How does a protein bind a surface where greasy side chains lie right beside charged ones? It has to cover the nonpolar atoms closely, while any polar group that it cuts off from water needs a new partner. This is the problem posed by our target, a ribosome-associated protein from Bacillota, whose site mixes leucine and methionine with aspartate, lysine and glutamine.

The target sequence, which may be one domain of the protein: MYKEIKIQEEYIKLDQLLKMADLVQSGGHAKLMIQDGMVKLNGIKEYQRGKKIRVGDVVEIQGNKVKVIE

The starting binder, a nanobody (VHH): EVQLLESGGGEVQPGGSLRLSCAASGFTFSTFLMSWYRQAPGKQREWVSVISRSGRTIYAESVKGRFTISRDNAKNTLYLQMSSLRAEDTAVYYCTSFGDSGRDSGSFVNYWGQGTLVTVKP

Backbone model:
């Protein structure tokens, strides 16, 4: 599944993006998925839950892709 | 061929206990994150709990303190111990697995079982 998420700020943190897109149910759930290597940023596994995600970035989890747009 | 086969569902009185099992085959169990989801009639599918490859666990708030997820990598089996069951726990419970496909592209794969029904009767 493919989703686009608009942000008004310069960035959104990775764990917040996953919650906003309804791909995880809590911050603890996001942290576990990210730290277990189950999330990719622009095709590369990302392990930092606080990673800053900006317009143009693509995040992948559980067969879903999320693109951040303006 | 990947299989996730849930068992242990059934009818139980409020306050009762059940233990669900999920027998896995066709993939390297220890390298996959494992989860339980559930779906009550007429409702959207709901995440229940997840256990990481290293054994870390997180629960949905609605089940925290009542359910315990565990895994036995030697037996390729995921468990959900449910206690203090309530009518709102009535649902089909699904075993899921999520992990790296092992391909150079780094694609993830997500497998699902067919579910086991848990009914909590008054």
């Amino acid at each position: 599944m493919y989703k686009e998420i608009k942000i008004q700020e310069e960035y959104i943190k990775l764990d917040q993006l996953l919650k906003m897109a309804d791909l995880v149910q809590s911050g603890g759930h996001a942290k576990l998925m990210i730290q277990d290597g189950m999330v990719k940023l622009n095709g590369i596994k990302e392990y930092q839950r606080g990673k800053k995600i900006r317009v143009g970035d693509v995040v992948e989890i559980q067969g879903n892709k999320v693109k951040v747009i303006e | 061929e990947v299989q996730l086969l849930e068992s242990g569902g059934g009818e139980v009185q409020p306050g009762g206990s059940l233990r669900l099992s999920c027998a896995a085959s066709g993939f390297t169990f220890s390298t996959f994150l494992m989860s339980w989801y559930r779906q009550a009639p007429g409702k959207q599918r709901e995440w229940v709990s997840v256990i990481s490859r290293s054994g870390r666990t997180i629960y949905a708030e609605s089940v925290k303190g009542r359910f315990t997820i565990s895994r036995d990598n030697a037996k390729n089996t995921l468990y959900l111990q449910m206690s203090s069951l309530r009518a709102e726990d009535t649902a089909v419970y699904y075993c899921t697995s999520f992990g790296d496909s092992g391909r150079d592209s780094g694609s993830f794969v997500n497998y699902w079982g067919q579910g086991t029904l848990v009914t909590v009767k008054p």

Everything said here about structures and binding comes from computational prediction rather than measurement. Residues are numbered sequentially along each chain, without an antibody numbering scheme.

In the starting model, the nanobody uses its framework and all three binding loops, CDR1, CDR2 and CDR3. Its V50, S52 and I58, in CDR2, gather around L32 on a target helix, and its R53 meets target D36. Framework residue W47 lies against target Q25 and H29, while L33 in CDR1 touches target M33, D36 and M38. From CDR3, F98 and F108 both reach target M38, D100 pairs with target K45, and the backbone of G106 hydrogen-bonds to target K40.

Each mutant is made from the best design so far, which we call the template, and is compared with it. Mutations always refer to the binder.

## Mutant 1: R53Y

Introduce R53Y and what you get is a decline in predicted binding. In the template, this CDR2 arginine forms a salt bridge with target D36, makes hydrogen bonds involving its own backbone and that of D36, and rests against target M38. Tyrosine can donate a hydrogen bond but has no positive charge, so losing the ion pair is a likely cost. The mutant cannot be placed reliably on the target, which leaves its contacts unknown. We keep R53.

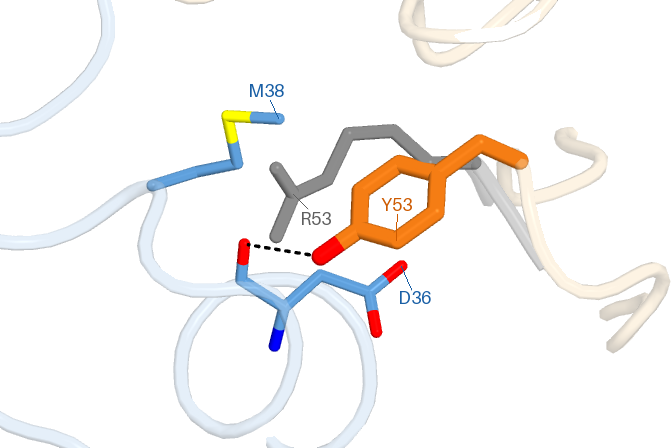
R53Y beside target D36 and M38, with the old side chain in gray, the new one in orange and target residues in blue. Here and below, any dashes link polar atoms that lie close in one sampled model; a bond that most other predictions lack is treated as absent in the text.

## Mutant 2: S105D

Judged against the template, S105D confers essentially no change in predicted binding. The serine, in CDR3, only grazes target K40, and the aspartate does the same. An acid near a lysine looks attractive on paper, but charges surrounded by water gain little from a passing encounter. The template stays as it is.

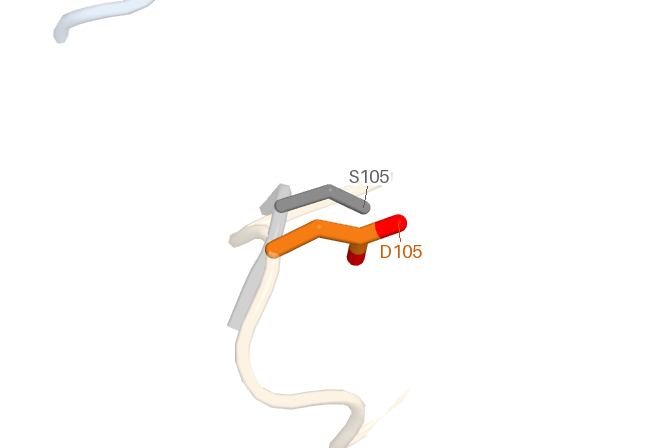
S105D, with no target residue near enough to be drawn.

## Mutant 3: F108I

Once F108I is introduced, the nanobody is predicted to become a far weaker binder. The phenylalanine in CDR3 spreads across target loop residues M38, V39, K40 and K45. Remember that lysine has a long hydrocarbon stem, which makes a reasonable neighbor for a ring. Isoleucine is also hydrophobic, but it is smaller and branched, and probably cannot cover the same surface. No dependable model of the mutant complex emerges, and F108 stays.

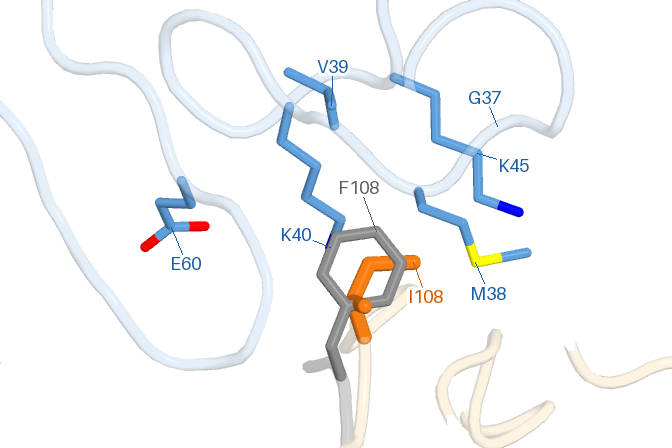
F108I among target G37, M38, V39, K40, K45 and E60.

## Mutant 4: S52Y

Once S52Y is made, the binder is expected to grip the target far more loosely than the template does. This small CDR2 serine sits against L32 and D36 of the target helix, next to the binder's R53. A tyrosine ring needs much more room and may hold the loop away from the helix. Crowding is only an inference, since the mutant's position on the target is uncertain. Serine is retained.

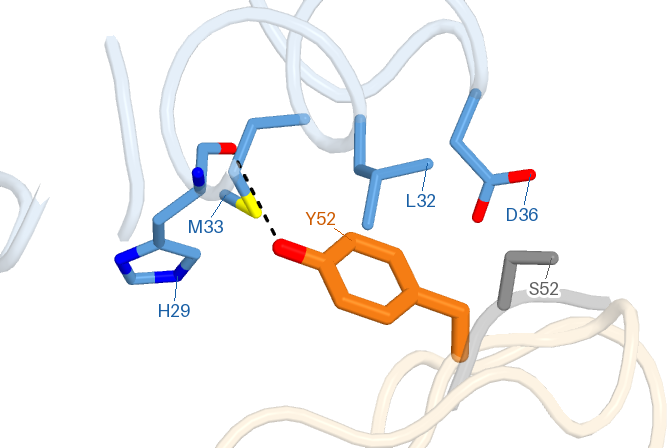
S52Y with target H29, L32, M33 and D36.

## Mutant 5: S105E

The predicted affinity of the S105E mutant, set against the template, comes out about even. Glutamate reaches one carbon farther than aspartate, yet it makes no lasting contact with the target, where serine at least brushes K40. Taken together, the two acidic mutants suggest that this side chain contributes little to the interface. We continue with S105.

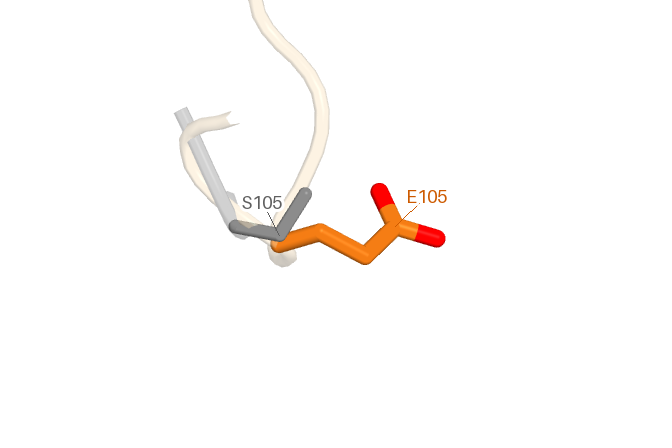
S105E, shown without target residues because none lies close enough.

## Mutant 6: S52M

Predicted binding after S52M is weaker. Methionine might seem a natural partner for target L32, but the serine it replaces also lies against target D36, and the space there may be tight. Again the complex is too uncertain to read new contacts from. A flexible chain costs less here than the rigid tyrosine ring, but both results fit a preference for a small residue, so S52 remains.

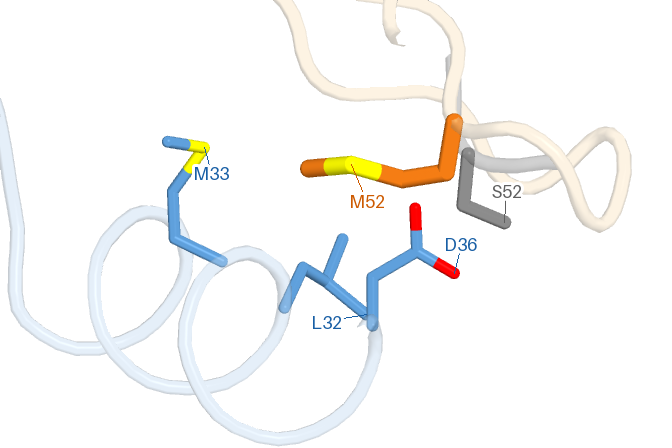
S52M next to target L32, M33 and D36.

## Mutant 7: F98Y

Introduce F98Y and you get an improvement in predicted binding. The phenylalanine in CDR3 nestles among target M33, M38, I61 and Q62. Tyrosine keeps all of these neighbors and adds hydrogen bonds to the backbone of target M38 and Q62.

The only chemical difference is a hydroxyl group. Burying a hydroxyl is costly unless it finds partners to replace water, and here the target's main chain supplies them, which probably accounts for the gain. The F98Y mutant becomes the template.

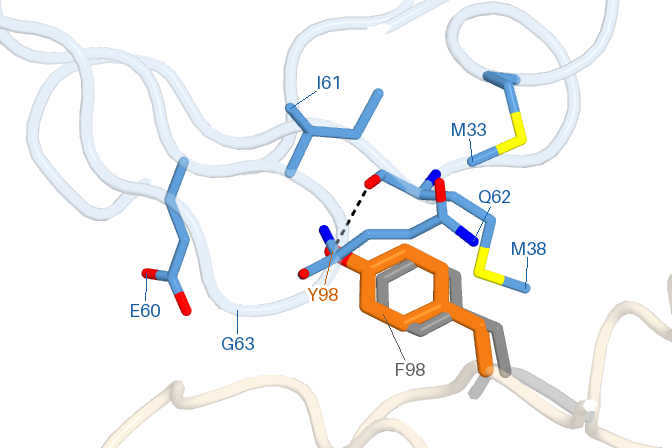
F98Y surrounded by target M33, M38, E60, I61, Q62 and G63.

## Mutant 8: I58V

Judged against the new template, I58V confers improved binding in the prediction. Isoleucine at this CDR2 position touches target G28 and L32. Valine, one carbon smaller, touches these and target H29 as well. Elsewhere, binder Y98 loses contact with target I61, and binder F108 with target E60.

Glycine leaves the helix surface flat, so a shorter side chain may sit more comfortably there, but this mix of gains and losses does not establish a cause. I58V joins F98Y in the template.

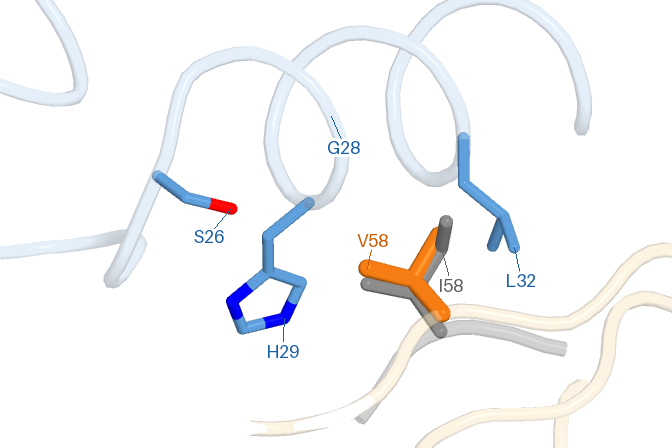
I58V facing target S26, G28, H29 and L32.

## Mutant 9: G102P

Once G102P is introduced, the nanobody becomes a tighter binder in the model. Neither glycine nor proline at this CDR3 position makes a persistent contact with the target, so contacts do not explain the result. Glycine is the most flexible residue, whereas proline's ring restricts the backbone. One possibility is that a stiffer loop gives up less freedom on binding. The template now carries I58V+F98Y+G102P.

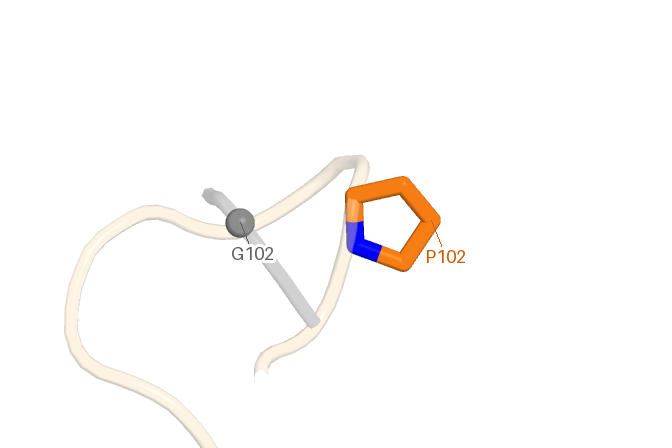
G102P, with no target residue within drawing distance.

## Mutant 10: D100A

With D100A, the binder is predicted to hold the target much more loosely than the template does. The aspartate in CDR3 forms a salt bridge with target K45, while alanine has no stable contact with the target. Because alanine removes the carboxylate without adding bulk, the simplest reading is that this charge pair matters a great deal. We keep D100.

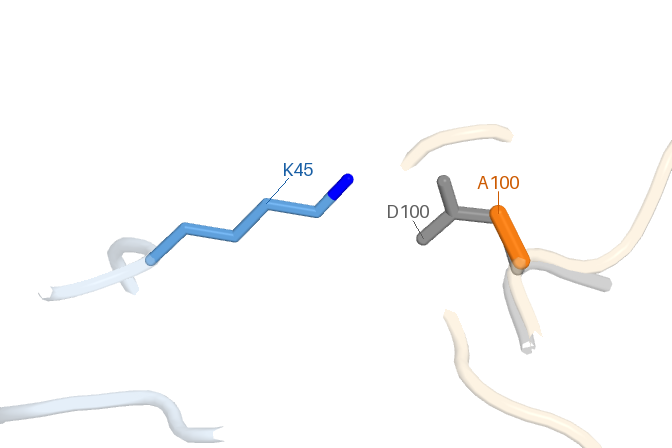
D100A and target K45.

## Mutant 11: F108L

The computed affinity of the F108L mutant comes out far behind that of the template. The binder shifts on the target: leucine leaves the phenylalanine's patch of M38, V39, K40 and K45 for target M33, I61 and Q62, and its backbone hydrogen-bonds to Q62. New hydrogen bonds also link binder Y98 to target H29, and the backbones of binder G99 and G106 to target Q62 and N64, respectively.

Meanwhile, binder S52 and R53 lose their packing against target D36, and the R53 backbone loses its hydrogen bond to it. Notice that new contacts need not make up for old ones. Since isoleucine and leucine both fare badly, the broad aromatic face is probably what counts, and F108 stays.

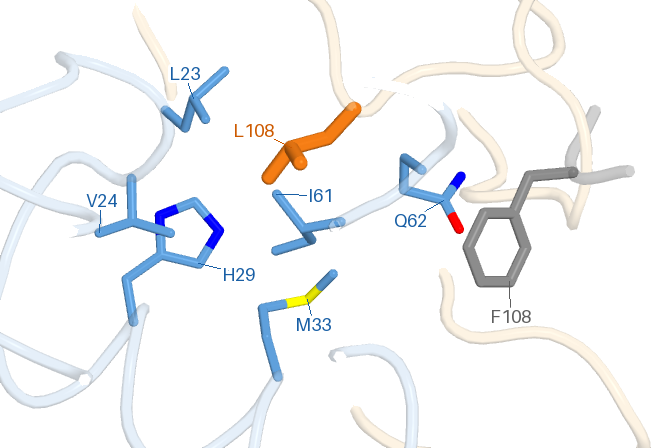
F108L, with the old binder laid onto the new pose, near target L23, V24, H29, M33, I61 and Q62.

## Mutant 12: Y98K

Modelled binding after Y98K is far weaker. Lysine still touches target Q62, but it gives up tyrosine's packing on target M33 and M38 and the hydrogen bonds to the target backbone. Elsewhere, binder F108 regains contact with target E60, and binder V58 loses target H29. A flexible, charged side chain appears to be a poor substitute for a ring beside these methionines. The template keeps Y98.

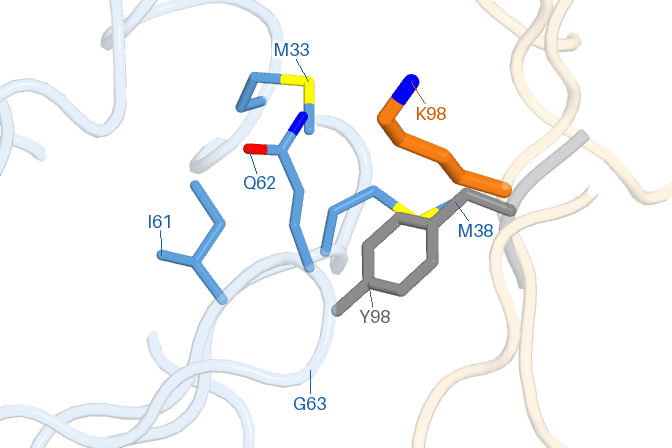
Y98K with target M33, M38, I61, Q62 and G63.

## Mutant 13: D100P

Introduce D100P and the result is a steep decline in predicted binding. Like alanine, proline loses the salt bridge to target K45 and finds no steady partner in its place. The effect also reaches CDR2, where S52 and R53 no longer pack against target D36 and the R53 backbone no longer bonds to it. Proline may distort CDR3, although the missing charge is what both mutants at this position share. Aspartate is retained.

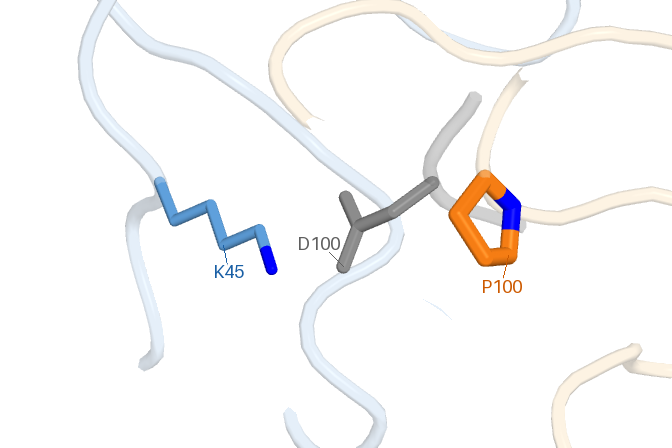
D100P beside target K45.

## Mutant 14: S107E

Compared with the template, S107E confers no appreciable change in computed binding. The CDR3 serine has only a glancing contact with target K40, and the glutamate ends up near target E60, another negative charge. We might expect a penalty, but perhaps water screens the repulsion at the edge of the interface. The mutation is not carried forward.

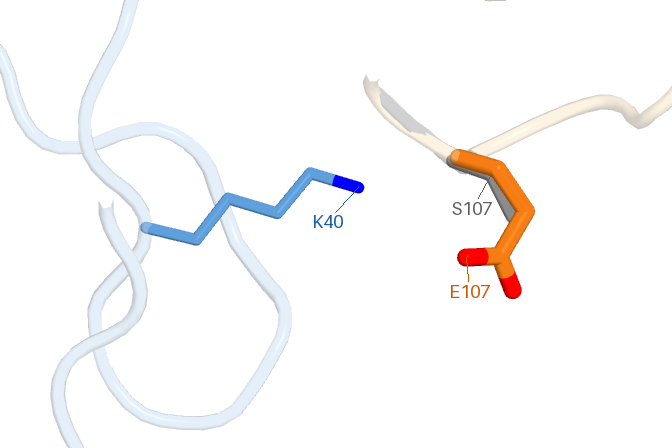
S107E near target K40.

## Mutant 15: V58I

Once V58I restores the starting residue, the nanobody is predicted to become a weaker binder. Here valine and isoleucine both touch target G28, H29 and L32, so contact with H29 cannot by itself explain valine's advantage. The difference may lie in finer details of fit. The comparison favors valine in both directions, with and without binder P102, and V58 stays.

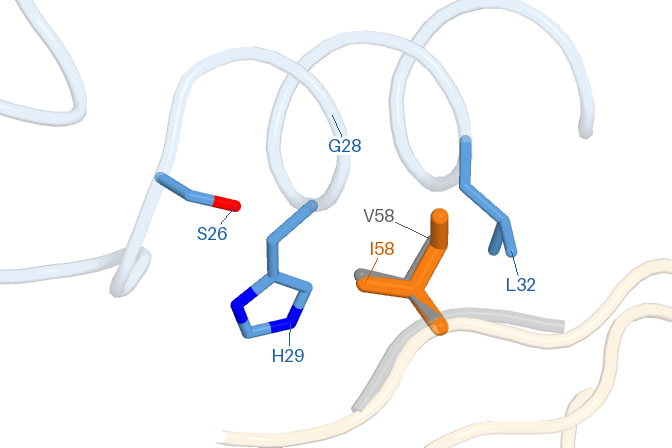
V58I against target S26, G28, H29 and L32.

## Mutant 16: Y98M

Once Y98M is made, the binder is expected to grip more loosely than the template. Methionine preserves the packing against target M33, M38 and Q62 but lacks tyrosine's hydrogen bonds to the backbone. The loss is smaller than with lysine, which also lets go of the target methionines. Together with the phenylalanine comparison, this suggests that nonpolar packing and hydrogen bonding each contribute. We keep Y98.

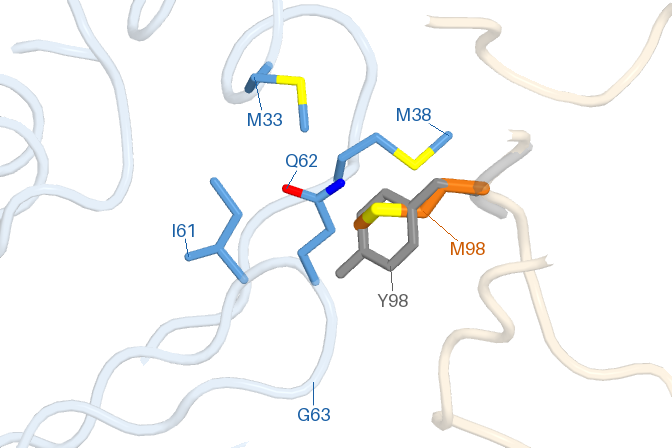
Y98M among target M33, M38, I61, Q62 and G63.

## What this target wants from a binder

The best design in the series is I58V+F98Y+G102P. It is predicted to bind far better than the starting design, and its interface is modelled with confidence.

Its sequence: EVQLLESGGGEVQPGGSLRLSCAASGFTFSTFLMSWYRQAPGKQREWVSVISRSGRTVYAESVKGRFTISRDNAKNTLYLQMSSLRAEDTAVYYCTSYGDSPRDSGSFVNYWGQGTLVTVKP

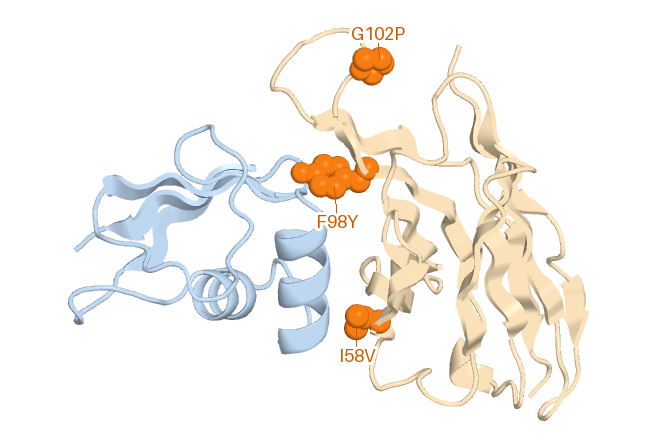
The whole final complex, with the target in pale blue, the binder in pale orange and the side chains that differ from the start as orange spheres.

The predictions favor aromatic side chains in CDR3 around target M38. At binder position 98, tyrosine covers the target methionines and bonds to the neighboring backbone. At position 108, phenylalanine spans target M38, V39, K40 and K45. They also favor matched charges, with binder R53 opposite target D36 and binder D100 opposite target K45.

Along the target helix, the preference is for compact side chains, serine at binder position 52 and valine at 58. Proline is favored at 102, where it makes no lasting target contact. Binder L33, W47, V50 and G106 complete the interface, but they are never varied, so their preferences are unknown.

The predictions argue against bulk at 52, isoleucine or leucine at 108, lysine or methionine at 98, and removing either salt bridge. Acids at 105 or 107 are tolerated but bring no predicted benefit: on this surface, a charge appears to help only where it meets a definite partner.